Nanobody mutants against a bacterial transcriptional regulator

The starting design is a nanobody that sits with its CDR2 along a strand of the target, a putative bacterial two-component transcriptional regulator or possibly one domain of it. All structures and outcomes here are computed predictions, and none is a laboratory measurement.

Target sequence: MGGVVFDTRHGRATVDGVPVDLTSQEVAVLSYLIHNTGRLISRTELSEHIYEYDGDRDSNTIAVFINRLRKKLGPDLIQTVRGRGYMIDAA

Starting nanobody: QVQLVESGGGLVQAGGSLRLSCAASGSTSGIKFSGWYRQAPGKQRELVAAIIGNRLTYYADSVKGRFTLSRDNAKNTVYLQMNSLKPEDTAVYYCNVKSSGEYWGQGTQVTVSS

Structure prediction before any mutation:
């Protein structure tokens, strides 16, 4: 998968020049991981970061948001460290 | 292990352009994140633009369409081309790279007058 361009305020990304829509929750997760590139972020920490949405957290688990981002942006962007959390790898 | 040298800041009128440069030297082979933050007086430092690996380019909404980030791998240099500058872009701009460690430039002042 080629280049991804992400704009946090409007929830827009492009993948190889093609626009891809992101939900506000997907934007929040992706933005947090980008701002913490190279750091392993737990599910708890991610959940606390997006807590302000006050939305239905039971139906929109962190793993669901990660899977949606992978389908939209490519499977290799976000890494899962089993039992630990998620990160965008800078190392 | 990584040294960063920033250049290209200065005073410019609104609507003008500047190009910031961040040259990396030392142990540069492991750099996976190269980006620019900015901080205006009394405000929190914000990420403006970044190249993450060779796959992802990020822009803050406030600068999209006006700023372009690019990399010259032969020179280990990242450029921020800033066009259509606004007084709101006035800040100290910091280069940041991440590898096995995190490194920051000294900061370069960008001042946009109206």
């Amino acid at each position: 998968m080629g280049g991804v361009v992400f704009d946090t305020r409007h929830g827009r990304a492009t993948v190889d020049g093609v626009p891809v829509d992101l939900t506000s929750q997907e934007v929040a997760v992706l933005s947090y991981l980008i701002h913490n590139t190279g750091r392993l972020i737990s599910r708890t920490e991610l959940s606390e970061h997006i807590y302000e949405y006050d939305g239905d957290r039971d139906s929109n688990t962190i793993a669901v948001f990660i899977n949606r981002l992978r389908k939209k942006l490519g499977p290799d962007l976000i890494q899962t460290v089993r039992g630990r959390g998620y990160m965008i790898d800078a190392a | 292990q990584v040294q960063l040298v920033e250049s290209g800041g200065g005073l410019v009128q609104a609507g003008g352009s500047l190009r910031l440069s961040c040259a990396a030297s030392g142990s540069t082979s492991g750099i996976k994140f190269s980006g620019w933050y900015r901080q205006a007086p009394g405000k929190q430092r914000e990420l403006v633009a970044a190249i993450i690996g060779n796959r992802l380019t990020y822009y803050a909404d406030s600068v999209k369409g006006r700023f372009t980030l690019s990399r010259d791998n032969a020179k280990n240099t990242v450029y921020l081309q800033m066009n259509s500058l606004k007084p709101e872009d006035t800040a100290v701009y910091y280069c940041n790279v991440k590898s096995s460690g995190e490194y920051w430039g000294q900061g370069t002042q960008v001042t946009v007058s109206s």

Residues are numbered sequentially along each chain, without an antibody numbering scheme. The binder's Arg55, Thr57 and Tyr59 form backbone hydrogen bonds with the target's Val4 and Phe6, much as neighboring strands do in a sheet. Binder Leu56 and Tyr58 cover a largely nonpolar patch that includes target Val4, Phe6, Ile34 and Leu77. Around this, CDR1 touches target Thr37 and Ala90, while framework residues reach target Asp7, Arg9, His10 and His35.

Every mutation is in the binder. Each mutant is made from, and compared with, the best design so far, called the parent.

1. What happens when Ile52 to Val, Gly53 to Arg and Thr57 to Asp are made together in CDR2? Predicted affinity increases. Gly53 has no lasting contact, whereas Arg53 lies against target Leu77 and Ile88 and hydrogen-bonds to the backbone of target Asp76 and Asp89. Arginine suits such a spot, with a nonpolar stem and a tip that donates hydrogen bonds. Position 52 trades target Ile34 for Ile88, and Asp57 keeps the strand pairing. This mutant alone cannot apportion the credit, and it becomes the parent with all three mutations.

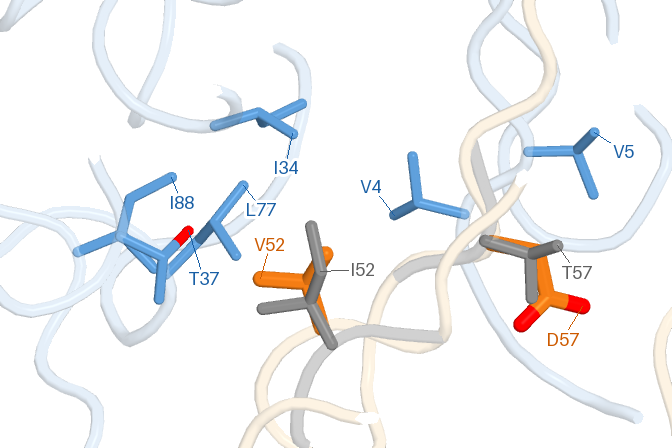
Thr57 to Asp and Ile52 to Val near target Val4, Val5, Ile34 and Ile88, with old side chains gray, new ones orange and target residues blue. Only one of the repeated predictions is pictured each time, with dashes for its possible hydrogen bonds; a bond that most other predictions lack is treated as absent in the text.

2. How does Arg53 to Leu fare? Predicted affinity stays about the same. Leucine still rests on target Leu77 and Ile88, but its side chain cannot form the hydrogen bonds to target Asp76 and Asp89. Nonpolar contact therefore seems able to make up for them. The parent keeps Arg53.

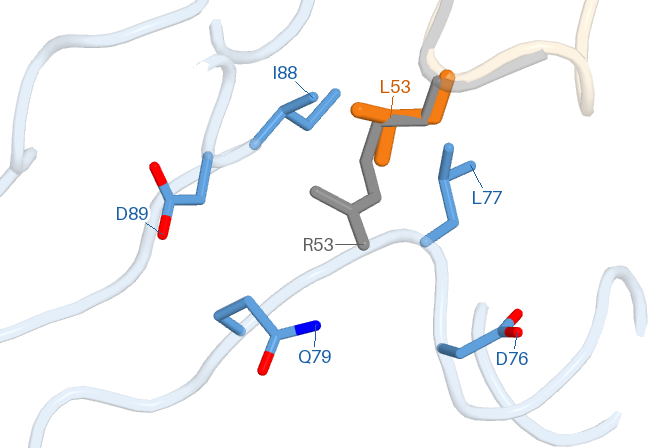
Arg53 to Leu beside target Asp76, Leu77, Ile88 and Asp89.

3. What does Asp57 to Ser do? It leaves predicted affinity essentially unchanged. Both residues pair with target Val4 and Phe6 through backbone atoms, which suggests that the negative charge matters little here. Asp57 stays.

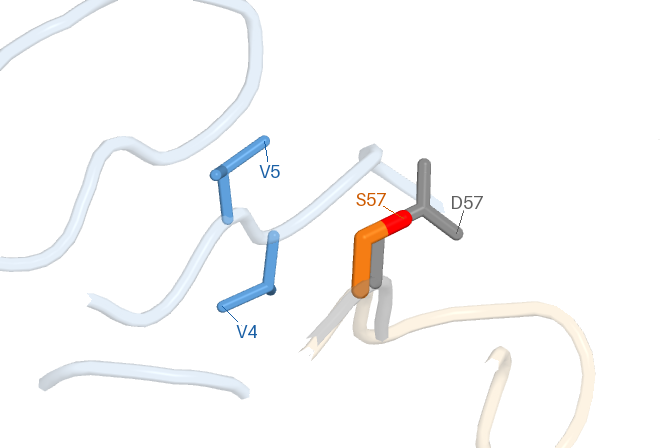
Asp57 to Ser next to target Val4 and Val5.

4. What follows from Tyr58 to Arg with Tyr59 to Arg? Predicted affinity decreases sharply, and the binder has no reliable placement. In the parent, Tyr58 lies on target Phe6, Ile34 and His35, and Tyr59 covers target Val5 while its backbone bonds to Phe6. Two charged, flexible side chains are probably poor substitutes for rings on this mostly nonpolar surface, though their separate effects are unknown. Neither is kept.

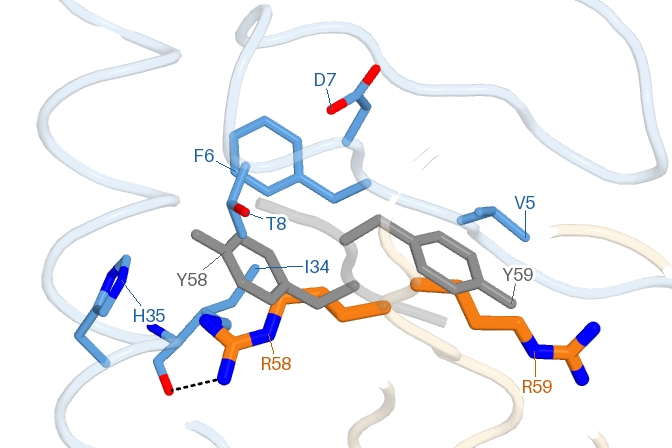
Tyr58 to Arg and Tyr59 to Arg, with target Val5, Phe6, Ile34 and His35.

5. What about Arg55 to Asn, Tyr58 to Leu and Tyr59 to Phe? Here predicted affinity decreases, and the binder shifts on the target. Asn55 touches target Met1 in place of Arg55's hydrogen bonds to target Val4 and Leu73. Leu58 keeps target Phe6 but leaves the helix residues Ile34 and His35 for Val4 and Leu77, and Phe59 now pairs with both Val4 and Phe6. The binder's Phe33 and Leu47 also lose target Thr37 and His35. The strand seems to slip into a less favorable alignment, and the parent is retained.

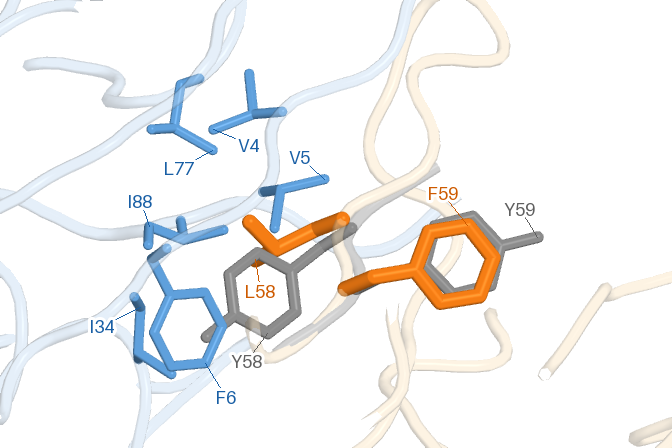
Tyr58 to Leu and Tyr59 to Phe near target Val4, Phe6, Ile34 and Leu77, with the old binder laid onto the new pose.

6. How do Arg55 to Tyr and Tyr58 to Phe compare with the parent? They bring an increase in predicted affinity. Tyr55 gives up the backbone pairing with target Val4 but keeps a hydrogen bond to the backbone of target Leu73, and it settles against target Gly2, Val4 and Leu77. Phe58 touches the same residues as the tyrosine it replaces. A ring covering nonpolar surface at 55 is a plausible source of the gain, but neither mutation is tested alone. Both pass into the new parent.

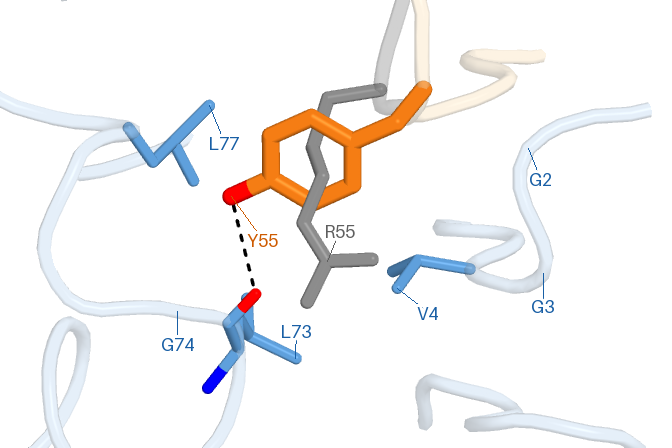
Arg55 to Tyr among target Gly2, Val4, Leu73 and Leu77.

7. What is the result of Lys32 to Thr, Tyr55 to Asn and Phe58 to Met? There is a large decrease in predicted affinity, with no dependable pose. The parent's Lys32, in CDR1, rests on target Ala90 and Ala91 and hydrogen-bonds to the backbone of the latter, a reach that threonine may lack. The other two mutations remove the rings lying on target Val4 and Leu77 and on Phe6, Ile34 and His35. Any of these losses could contribute, and the mutant is dropped.

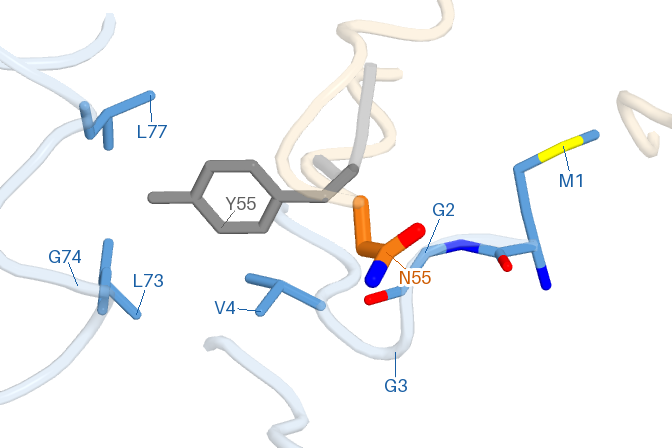
Tyr55 to Asn near target Val4, Leu73 and Leu77, with the mutant laid onto the parent's pose.

8. Does Asn54 to Gly, in CDR2, change anything? Predicted affinity increases. Neither residue makes a steady contact with the target, and binder Lys98 even loses a hydrogen bond to the backbone of target Thr37, so the contacts do not explain the gain. Glycine allows backbone angles that strain other residues, and it may ease the turn between binder Arg53 and Tyr55. Gly54 is carried forward.

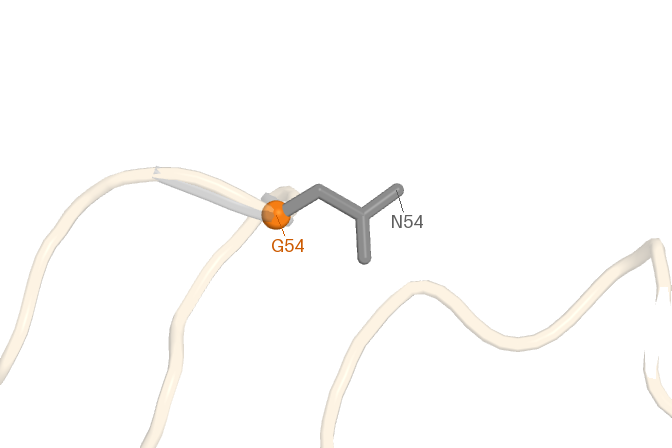
Asn54 to Gly, with no target residue close enough to be drawn.

9. What comes of pairing Arg53 to Gln with Phe58 to Tyr? Predicted affinity decreases steeply. Gln53 still touches target Leu77 and Ile88 and bonds to the backbone of Asp89, but it loses the bond to Asp76. Tyr58 keeps target Phe6, Ile34 and His35 and loses Thr8. These small differences hardly account for so large a drop, since leucine at 53 manages without either hydrogen bond and earlier parents carry Tyr58. The parent stands.

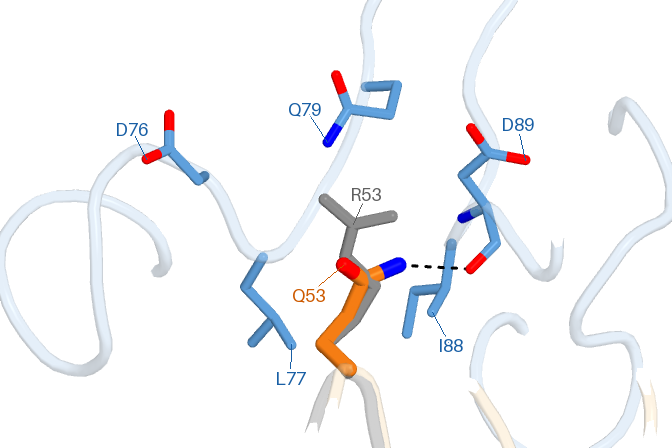
Arg53 to Gln beside target Asp76, Leu77, Ile88 and Asp89.

10. Where do Asp57 to Ser, Phe58 to Lys and Ser100 to Gly lead? They produce a large decrease in predicted affinity and leave the pose uncertain. Serine at 57 makes little difference alone in an earlier parent, and Ser100, in CDR3, only grazes target Ala90 and Ala91. That makes Lys58 the likeliest cause, although it is not isolated: it puts a charge where a ring covers target Phe6, Thr8, Ile34 and His35. None of the three is adopted.

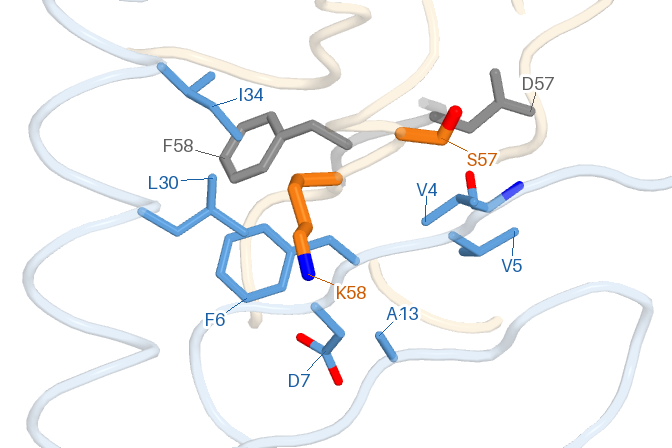
Asp57 to Ser and Phe58 to Lys near target Val4, Phe6 and Ile34, with the mutant laid onto the parent's pose.

11. What is the effect of Gly30 to Leu, Arg53 to Thr and Tyr59 to Trp? Again predicted affinity decreases greatly, and no convincing pose emerges. Gly30, in CDR1, only brushes target Ala90. Threonine may be too short to span target Leu77 and Ile88 as Arg53 does, and tryptophan may crowd the place where Tyr59 meets target Val5 and Phe6. These possibilities cannot be separated, and the parent remains.

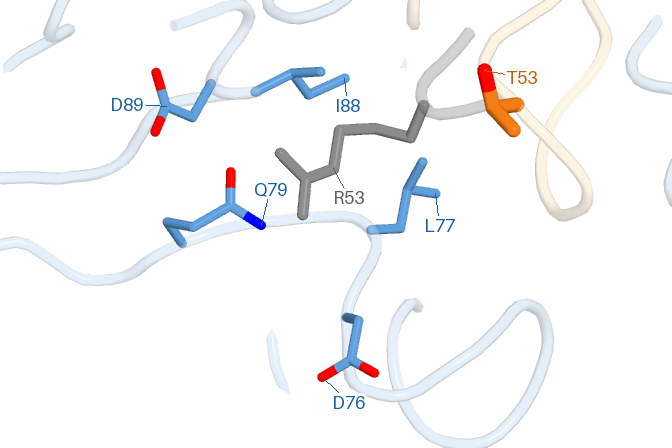
Arg53 to Thr near target Asp76, Leu77, Ile88 and Asp89, with the mutant laid onto the parent's pose.

12. What does Gly101 to Thr do in CDR3? Predicted affinity holds about level. Neither residue has a persistent contact with the target, so the added side chain apparently has nothing to grip or obstruct. Gly101 stays.

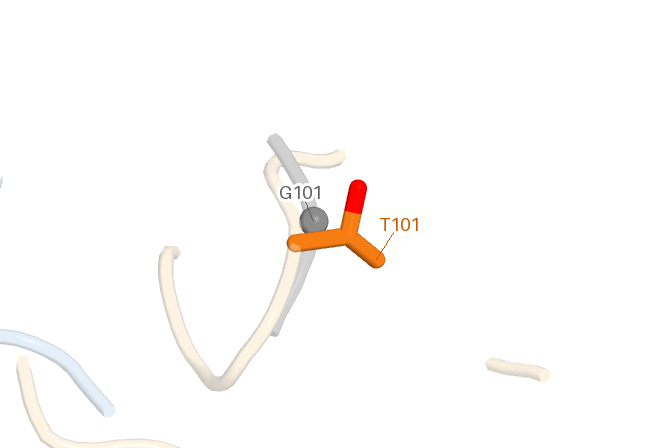
Gly101 to Thr, with no target residue near enough to show.

13. And Ser34 to Thr, in CDR1? No real change in predicted affinity results. The mutation adds just a methyl group, at a position that makes no steady target contact before or after. The parent keeps Ser34.

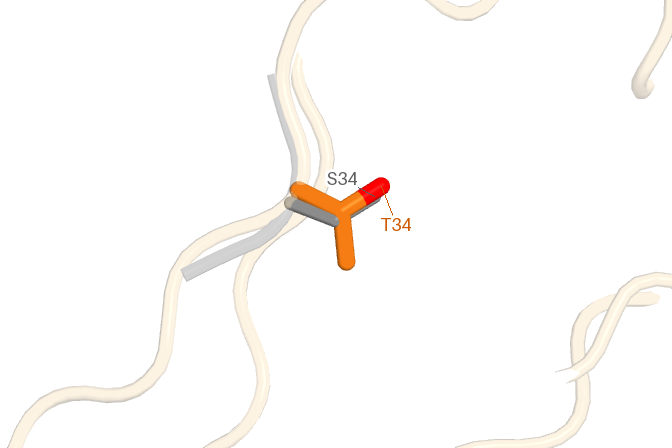
Ser34 to Thr, with no target residue within drawing range.

14. What happens with Val52 to Ile, which restores the starting residue? Predicted affinity decreases. In this parent, Val52 touches both target Ile34 and Ile88, while isoleucine touches only Ile34. A new hydrogen bond from binder Tyr55 to the backbone of target Leu77 does not compensate. The smaller side chain seems to fit better between the two target isoleucines, which suggests that it also helps in the first mutant. Val52 is retained.

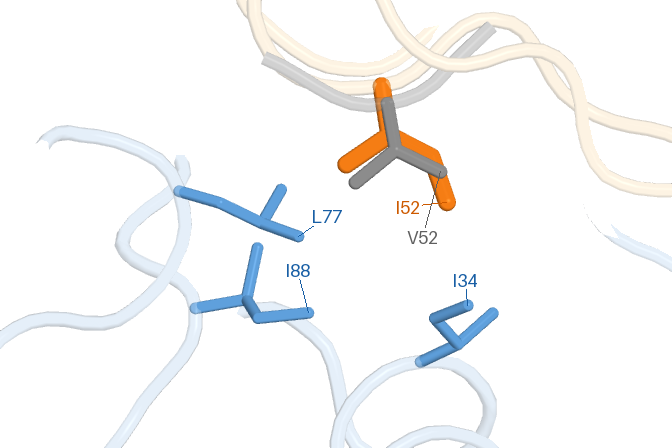
Val52 to Ile beside target Ile34, Leu77 and Ile88.

15. How does the binder respond to Lys98 to Glu in CDR3? Its predicted affinity decreases sharply, and it can no longer be placed with confidence. Lys98 only rests against target Thr37, a modest contact for such a large effect. Reversing the charge may be unfavorable near the target's backbone carbonyls or its acidic Asp89, but the contacts do not establish this. Lys98 stays.

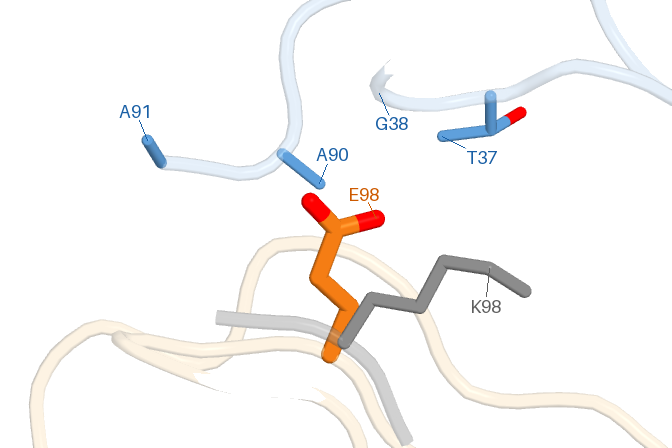
Lys98 to Glu near target Thr37, Gly38, Ala90 and Ala91, with the mutant laid onto the parent's pose.

16. What do Arg53 to Gln, Tyr55 to Leu and Asp57 to Ser do together? The decrease in predicted affinity is large. Gln53 keeps only the hydrogen bond to target Asp89, losing Asp76, Leu77 and Ile88. Leu55 pairs with the backbone of target Val4 and touches Asp76 and Leu77, but lacks tyrosine's bond to Leu73. Ser57 preserves the strand pairing without touching target Val5. Binder Val52 also loses target Ile34 and Ile88, so loosened nonpolar packing across the loop is a likely explanation. The mutant is set aside.

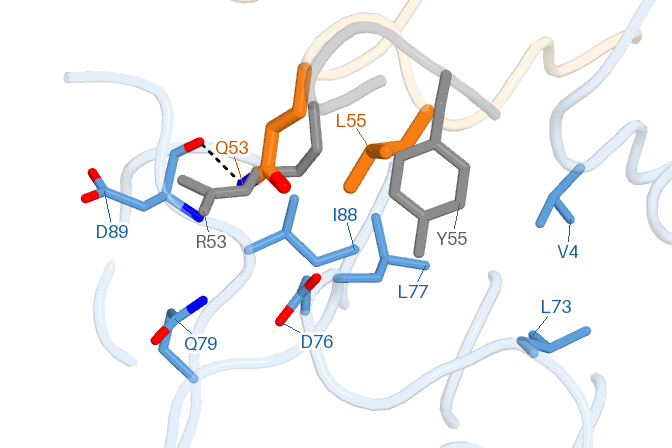
Tyr55 to Leu and Arg53 to Gln, with target Val4, Leu73, Asp76, Leu77 and Ile88.

The best design overall is mutant 8, which carries Val52, Arg53, Gly54, Tyr55, Asp57 and Phe58, all in CDR2. Its predicted affinity is far higher than that of the starting design, though the modelled interface is only moderately confident.

Final nanobody: QVQLVESGGGLVQAGGSLRLSCAASGSTSGIKFSGWYRQAPGKQRELVAAIVRGYLDFYADSVKGRFTLSRDNAKNTVYLQMNSLKPEDTAVYYCNVKSSGEYWGQGTQVTVSS

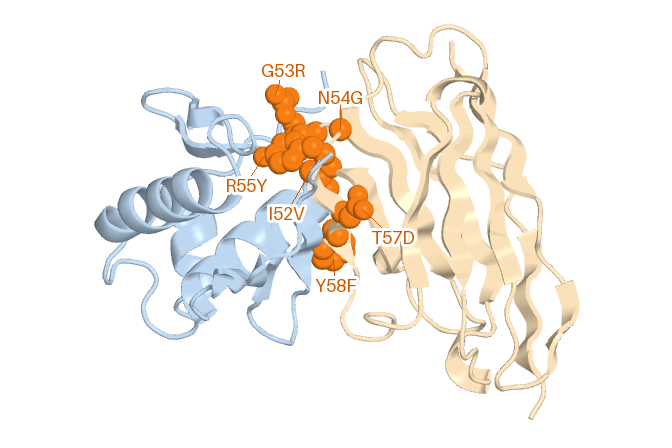
The whole final complex, with the target pale blue, the binder pale orange and side chains that differ from the start shown as orange spheres.

For this target, the predictions favor a CDR2 that pairs with the strand at target Val4 and Phe6 through binder positions 57 and 59 and covers the nonpolar surface alongside. In the binder, they favor valine over isoleucine at 52, arginine or leucine at 53 against target Leu77 and Ile88, and glycine at 54. The best design adds Tyr55 and Leu56 over target Val4 and Leu77, an aromatic ring at 58 on target Phe6, Ile34 and His35, and Tyr59 on target Val5. Position 57 accepts aspartate or serine, and binder positions 34 and 101 tolerate threonine without gain.

The predictions argue against glutamate in place of binder Lys98. They also disfavor mutants with a charged or nonaromatic residue at 58, glutamine or threonine at 53, or asparagine or leucine at 55, although those mutations appear only in combination with others.